A tyrosine on a loop of the target, a GP-PDE domain-containing protein, is the landmark of this binding site. Around it lie charged loops and a stretch of largely hydrophobic strands.

The target's sequence is: MENELLPNGTIVLLDGGNKKLMIYGRRQLLVDDEQSSDEEETTMYDYLGVPYPEGYINPEYTYVFNHSDIVEVIFKGFLNEEEKEFQSILKQA

The starting design, an 87-residue minibinder, is: SRRERFERLLERMRRRSLREFPPSGRGRRLRARPAEDENGNVYIVFEVEPEEEEEGESYEEQYERWRRAIDEFYDRLRRIFDYYNRQ

The predicted pose of the binder on its target:
């Protein structure tokens, strides 16, 4: 898990998945409410995604995954200087 | 007609998405629920769904949930079409 993060708007296929997903968020700390009753159950995921081409359908079909889950990058999202600067912030985590 | 063209396209897209199952594979689902802090402010909490090993959800049950979600999405589009094209 060392590669540069993919930009928002990137379209991918995940291992075992048959539906394209579009990335719309990166480096999210999320609460995993099923693991325990303590206060530090957060997990960082590289990406948030939604089904492509539909986009947001409902909360059940919004996904989190890591770069290692991606088996194909179908379309790489917009990459400019602003995106590179934003990624430097994300990498500090 | 415009409606007929709309319905044919919508149905084609819906059927394609239904065939693309399971949609994510290794991806884990995110769910949202409302929550309230100690001051009464309402906000949305995003949580990662646990793996469903304990519940033993079957492939068929997973597909039916996917089907309902896809059908609801395309029904929303149909309602938007009907609103702007009043019969």

Every structure and every effect on binding described here is computed, and however reasonable it looks, none has been measured.

That tyrosine is target Y61, and at the start the binder's third helix rests against it. The loop after the binder's first helix runs past target N18 and K19, while its first strand pairs with target T62 and V64. Each candidate is made from the best design so far and compared with it. Substitutions always refer to the binder.

What happens with E20S+W66F, one in a loop and the other in the third helix?

Computed binding goes down sharply. Binder E20 lay against target N18 and formed a salt bridge with target K19, while binder W66 rested on target K19 and Y61. The candidate cannot be placed reliably on the target, so its contacts are unknown. Serine lacks the charge and phenylalanine offers a smaller ring, so either could loosen the hold on that lysine.

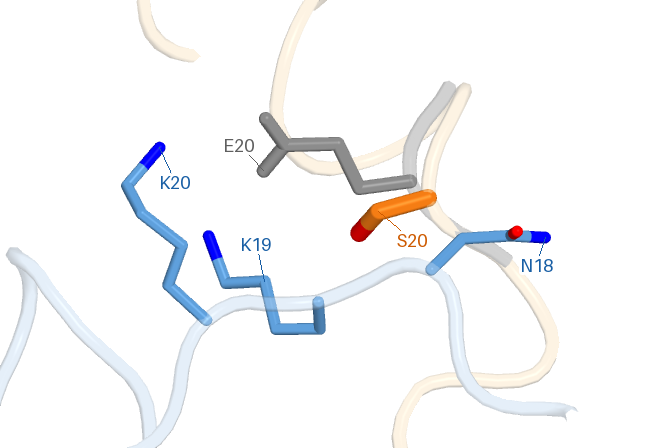
E20S beside target N18, K19 and K20, with the old side chain in gray, the new one in orange and the target's residues in blue. In every panel, a dashed line is a polar contact in that particular model; the description keeps to bonds found in a majority of the models.

How does G27F+F46L fare?

It sends computed binding down and leaves the binding geometry uncertain. Binder G27, in the loop, only grazed target L14, Y63, V64 and F65, and binder F46, in the second strand, brushed target L30 and V31. A large ring may not fit where glycine sat, or the loop may need glycine's flexibility, though F46L could also contribute.

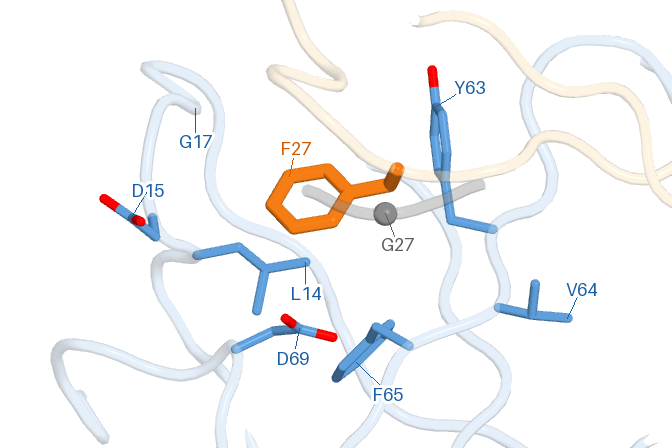
G27F with target L14, Y63, V64 and F65 among its neighbors.

What does V48P+E64R do?

Computed binding stays about level, and the starting design is kept. In the second strand, binder V48 touched target L30, Y45 and V64, of which proline retains only Y45. Binder V45 newly meets target V31, perhaps offsetting the loss. Binder position 64 has no lasting contact with either charge.

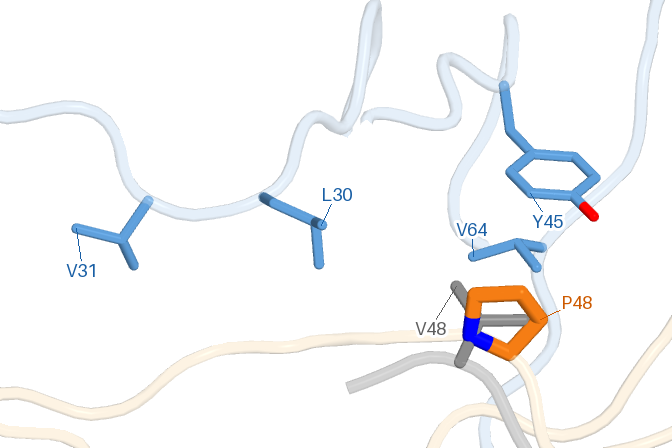
V48P near target L30, V31, Y45 and V64.

Which way does S17Y+F21D+R26K+L30D move the design?

Computed binding goes down, and no dependable complex emerges. Binder S17 had hydrogen-bonded to target K19 and E54, the backbone of binder F21 to target N18, and binder R26 had paired with target D15. Binder L30 lay on target L30, T62 and V64. Burying an aspartate in that mostly nonpolar patch should be costly, which makes L30D a plausible cause, although it is not tested alone.

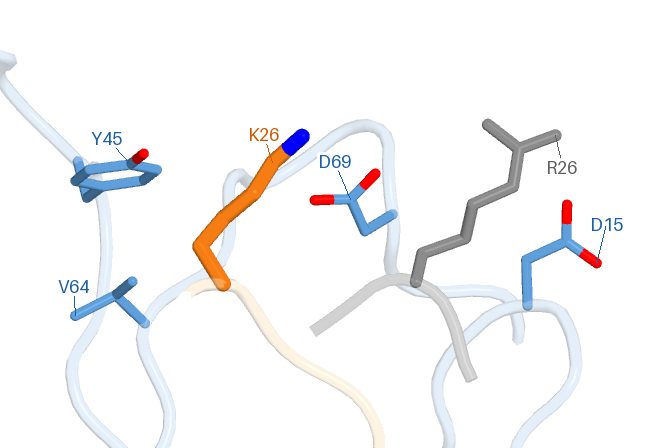
R26K, laid onto the earlier design's pose, with target D15, Y45, V64 and D69.

What follows from R5E+E36V, in the first helix and first strand?

There is no real change in computed binding, and neither substitution is adopted. Neither position keeps in touch with the target before or after, which fits the result.

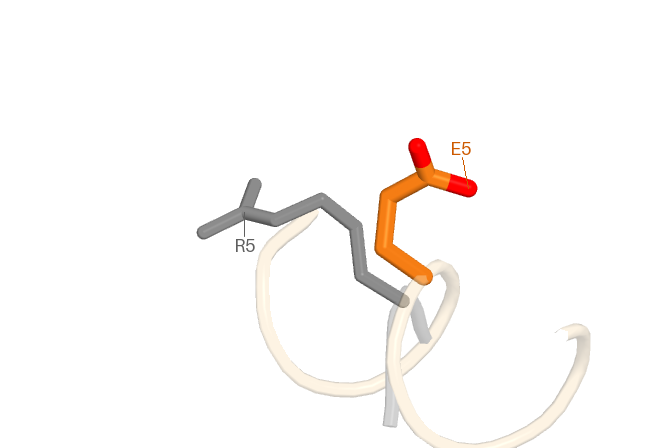
R5E, with no target residue near enough to draw.

How does the design respond to R26Y+R28I+P50K+F73W?

Computed binding drops a long way, with the candidate's placement unresolved. Binder R26 had a salt bridge to target D15, and binder R28 a hydrogen bond to target Y45. Tyrosine lacks the charge for the first, and isoleucine has no polar side chain for the second. Tryptophan might also crowd target E54 and I57, where binder F73 sat. Binder P50 had no regular contact to lose.

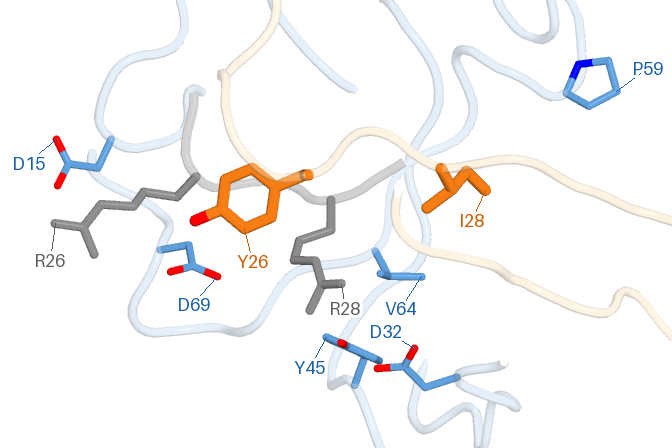
R26Y+R28I, overlaid on the earlier design's pose, with target D15, D32, Y45, P59, V64 and D69.

What about R65F alone, in the third helix?

Computed binding goes down. Binder R65 lay against target Y61, and the phenylalanine version has no trustworthy modelled position. Although two aromatic rings can stack, this spot is next to the acidic target E60 and may better suit a flexible, positive side chain.

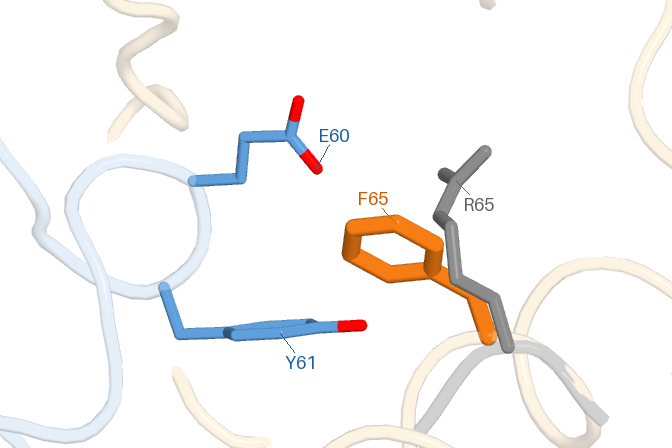
R65F next to target E60 and Y61.

Where does E20T+R76W lead?

It takes computed binding down, so the starting design still stands. Threonine cannot reproduce the salt bridge from binder E20 to target K19, and a rigid tryptophan may miss the hydrogen bond that binder R76 made to the backbone of target I57. Both are inferences from the old contacts, since the new arrangement is uncertain.

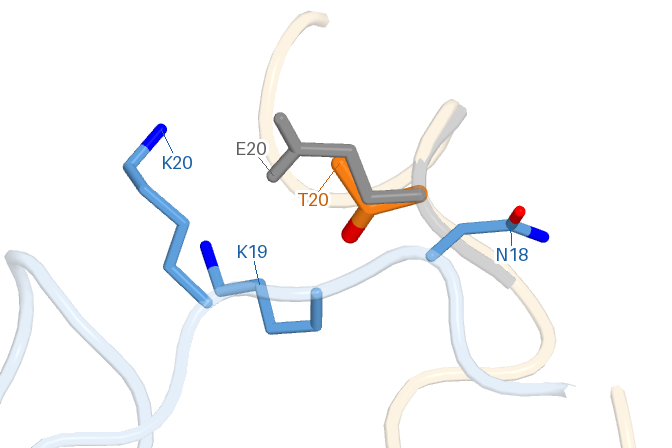
E20T with target N18, K19 and K20.

What is the effect of S24A+E57L, both in loops?

Computed binding goes up, and this becomes the best design so far. Binder A24 sits against target Y63 as serine did, and shedding the hydroxyl may suit that aromatic surface. Binder position 57 stays off the interface. Elsewhere, binder R26 stops packing against target D69 and binder V48 leaves target V64, so the contacts do not readily explain the gain.

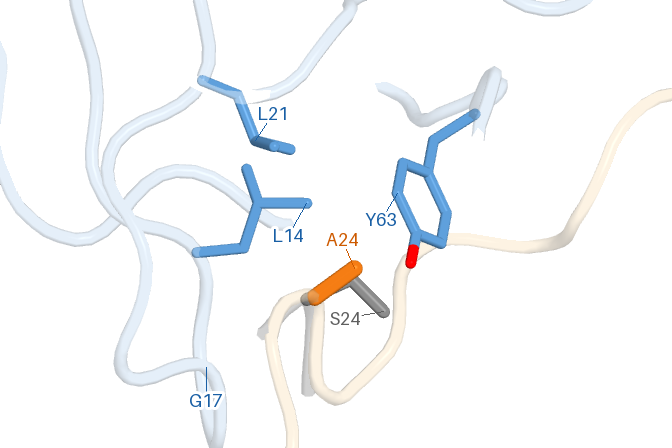
S24A among target L14, G17, L21 and Y63.

Building on that, how does E20N+A24F do?

Computed binding falls. Binder F24 reaches beyond target Y63 to K19, L21 and P51, and new hydrogen bonds appear elsewhere, to target E60, V31 and N58. Binder N20 still lies against target N18 and K19 but forms no salt bridge. The missing charge may outweigh the additions, or the large ring may strain the loop. More contact need not mean a better design.

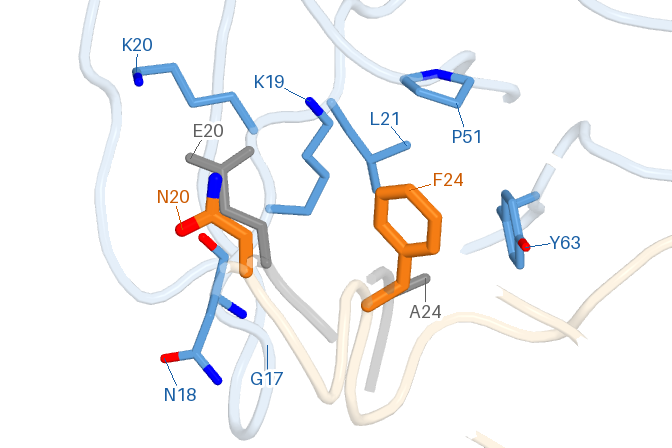
E20N+A24F with target N18, K19, L21, P51 and Y63 among the residues drawn.

What comes of E47F+V48Q+R65N+R76V?

Computed binding goes far down, and the complex cannot be modelled with confidence. Replacing binder E47 removes a like charge near target D33, but binder V48 turns polar where it met target L30 and Y45. Also gone are the side chains of binder R65, by now salt-bridged to target E60, and binder R76, which bonded to the backbone of target I57. These losses probably exceed any relief from repulsion.

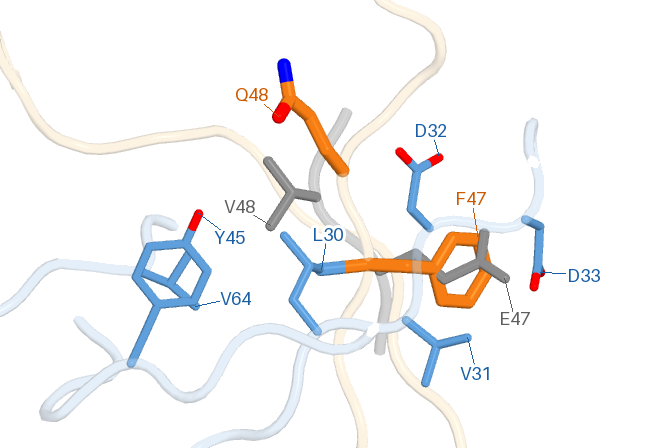
E47F+V48Q near target L30, V31, D32, D33, Y45 and V64.

And R26K+V45K+E51R+F81Y?

Computed binding rises, and all four are carried forward. Binder K26 keeps the backbone hydrogen bond to target D15 and makes its salt bridge there too, whereas the arginine had shifted to target D69. The lysine lies against both aspartates. Binder V48 gains a backbone bond to target V31, while binder L30 loses its packing with target T62. Binder K45 only skims target V31, and binder R51 and Y81 make no lasting contact. Lysine may fit the acidic pair better, but its share is not isolated.

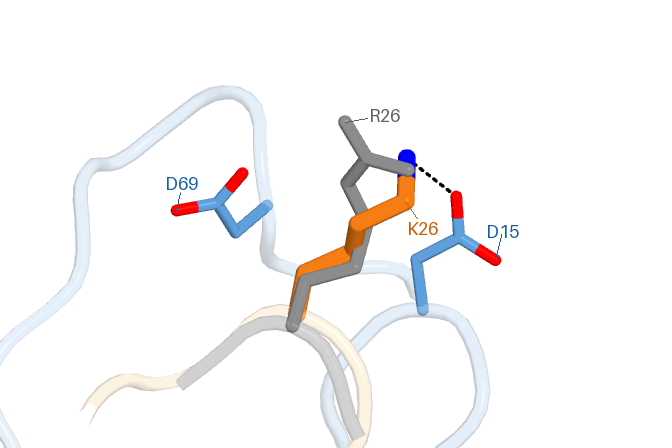
R26K with target D15 and D69.

What does I44P do in the second strand?

Computed binding goes up, and the proline is kept. Neither residue has a stable contact with the target, so the interface offers no explanation. Proline often disrupts strands, but here its restricted backbone might favor a useful local shape.

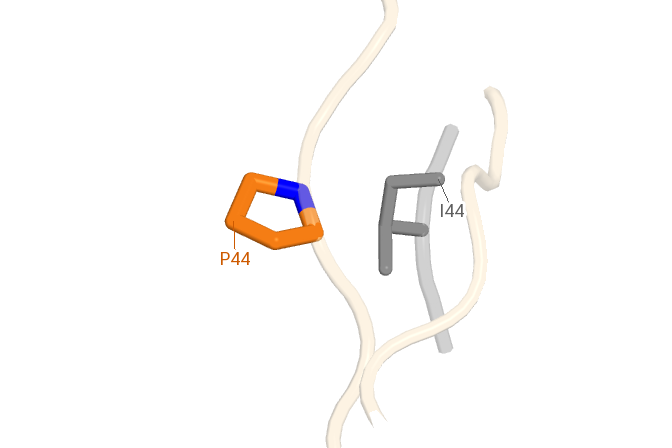
I44P, with no target residue within drawing distance.

How does L9R+E36V turn out?

Computed binding goes down steeply, though neither position engages the target before or after. Because E36V was part of a neutral candidate earlier, suspicion falls on L9R. A leucine in the first helix may help hold the binder's core together, where a charge would be poorly tolerated.

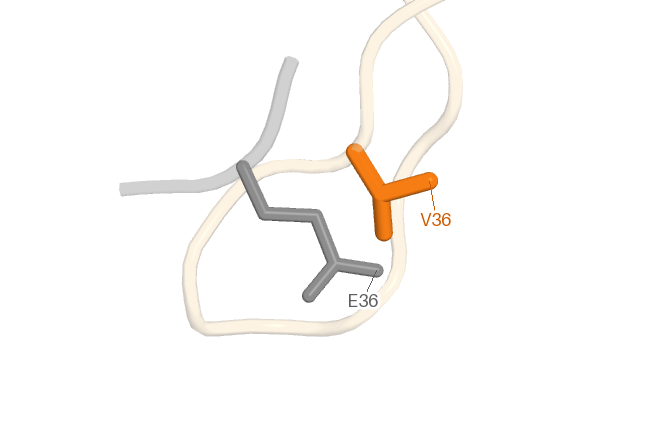
E36V, with no target residue close enough to appear.

What results from E20H+R76Y?

Computed binding goes down. Binder H20 remains against target N18 and K19 without the salt bridge, and binder Y76 loses the arginine's hydrogen bond to the backbone of target I57. Binder K45 and F46 pick up contacts with target V31, apparently too little to make up for those polar links.

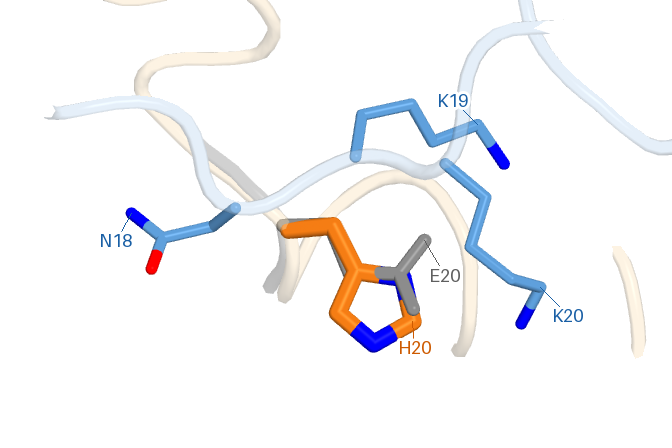
E20H alongside target N18, K19 and K20.

What happens with E36V+E49I+G56R+R86G?

Up goes computed binding, making this the best design so far. None of these positions holds a persistent target contact in either form, so the cause is unclear. An effect on the binder's fold is possible, as is a benefit from more net positive charge facing an acidic target.

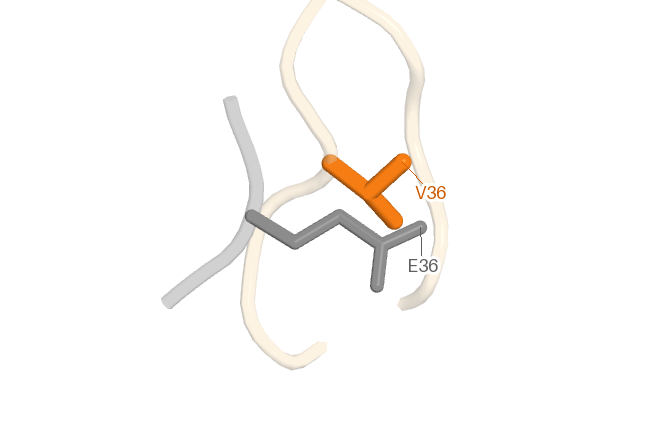
E36V in this candidate, too far from the target for any of its residues to be drawn.

How does K26Y+R65S+W66Q+I70K compare?

Computed binding goes down by a wide margin. Binder Y26 gives up the salt bridge to target D15 and settles among target L14, G16, G17, K19 and L21, while binder F21 and P22 lose backbone bonds to target N18. Binder S65 and Q66 both bond to target Y61, but glutamine lacks the tryptophan's reach to target K19 and P51. Binder K70 also brings a positive charge close to target K19. Despite a new salt bridge from binder E20 to target K20, the grip around that loop seems disturbed from several sides.

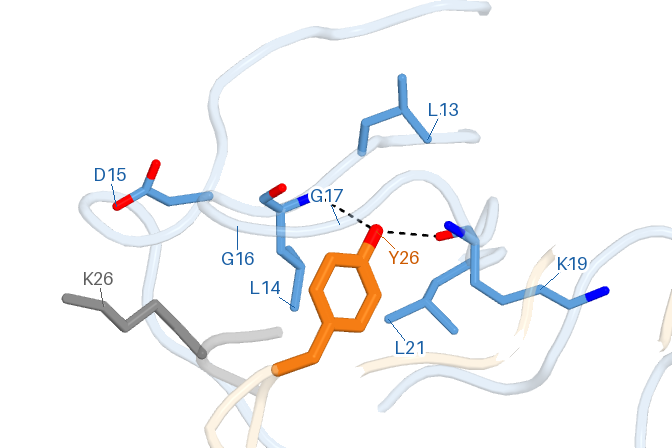
K26Y with target L13, L14, D15, G16, G17, K19 and L21.

What does S17A+K45V+V48E+W66Y bring?

Computed binding goes down. Binder A17 cannot make serine's hydrogen bonds to target K19 and E54. Binder E48 bonds to target Y45 but loses valine's packing and its backbone link to target V31, with which binder position 45 also loses its faint contact. Binder Y66 holds target Y61 but no longer covers target K19 and P51. Any of these losses could contribute.

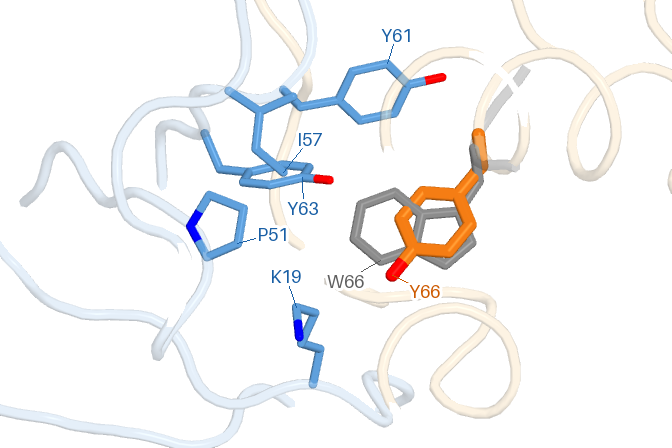
W66Y among target K19, P51, I57, Y61 and Y63.

The best design overall carries S24A+R26K+E36V+I44P+V45K+E49I+E51R+G56R+E57L+F81Y+R86G. Its computed binding is far above that of the start, and its interface is predicted with confidence.

Its sequence is: SRRERFERLLERMRRRSLREFPPAGKGRRLRARPAVDENGNVYPKFEVIPREEEERLSYEEQYERWRRAIDEFYDRLRRIYDYYNGQ

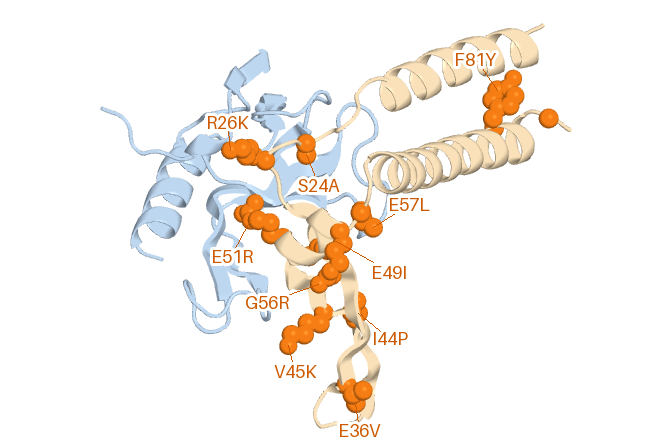
The final complex, with the target in pale blue, the binder in pale orange and the side chains that differ from the start as orange spheres.

The predictions favor a binder that surrounds target K19, with a glutamate at binder position 20 for the salt bridge, a serine at 17 for hydrogen bonds, and a tryptophan at 66 broad enough to span target K19, P51 and Y61. Every candidate that replaces one of these has lower computed binding, though always alongside other substitutions. Along the third helix, they favor arginines at binder positions 65 and 76, with binder F73 and Y74 resting by target E54.

In the binder's loop, the preferred pattern is small residues at 24 and 27 and a positive side chain at 26, facing target D15 and D69. In its strands, it is nonpolar side chains at 30 and 48, with backbone pairing to target T62, V64 and V31. The predictions argue against charges on that hydrophobic patch, bulky rings at 24, 26 or 27, a positive neighbor for target K19, and a charge in place of binder L9. Most of the retained substitutions lie off the interface, which suggests that the binder's own shape and charge also matter once these contacts are in place.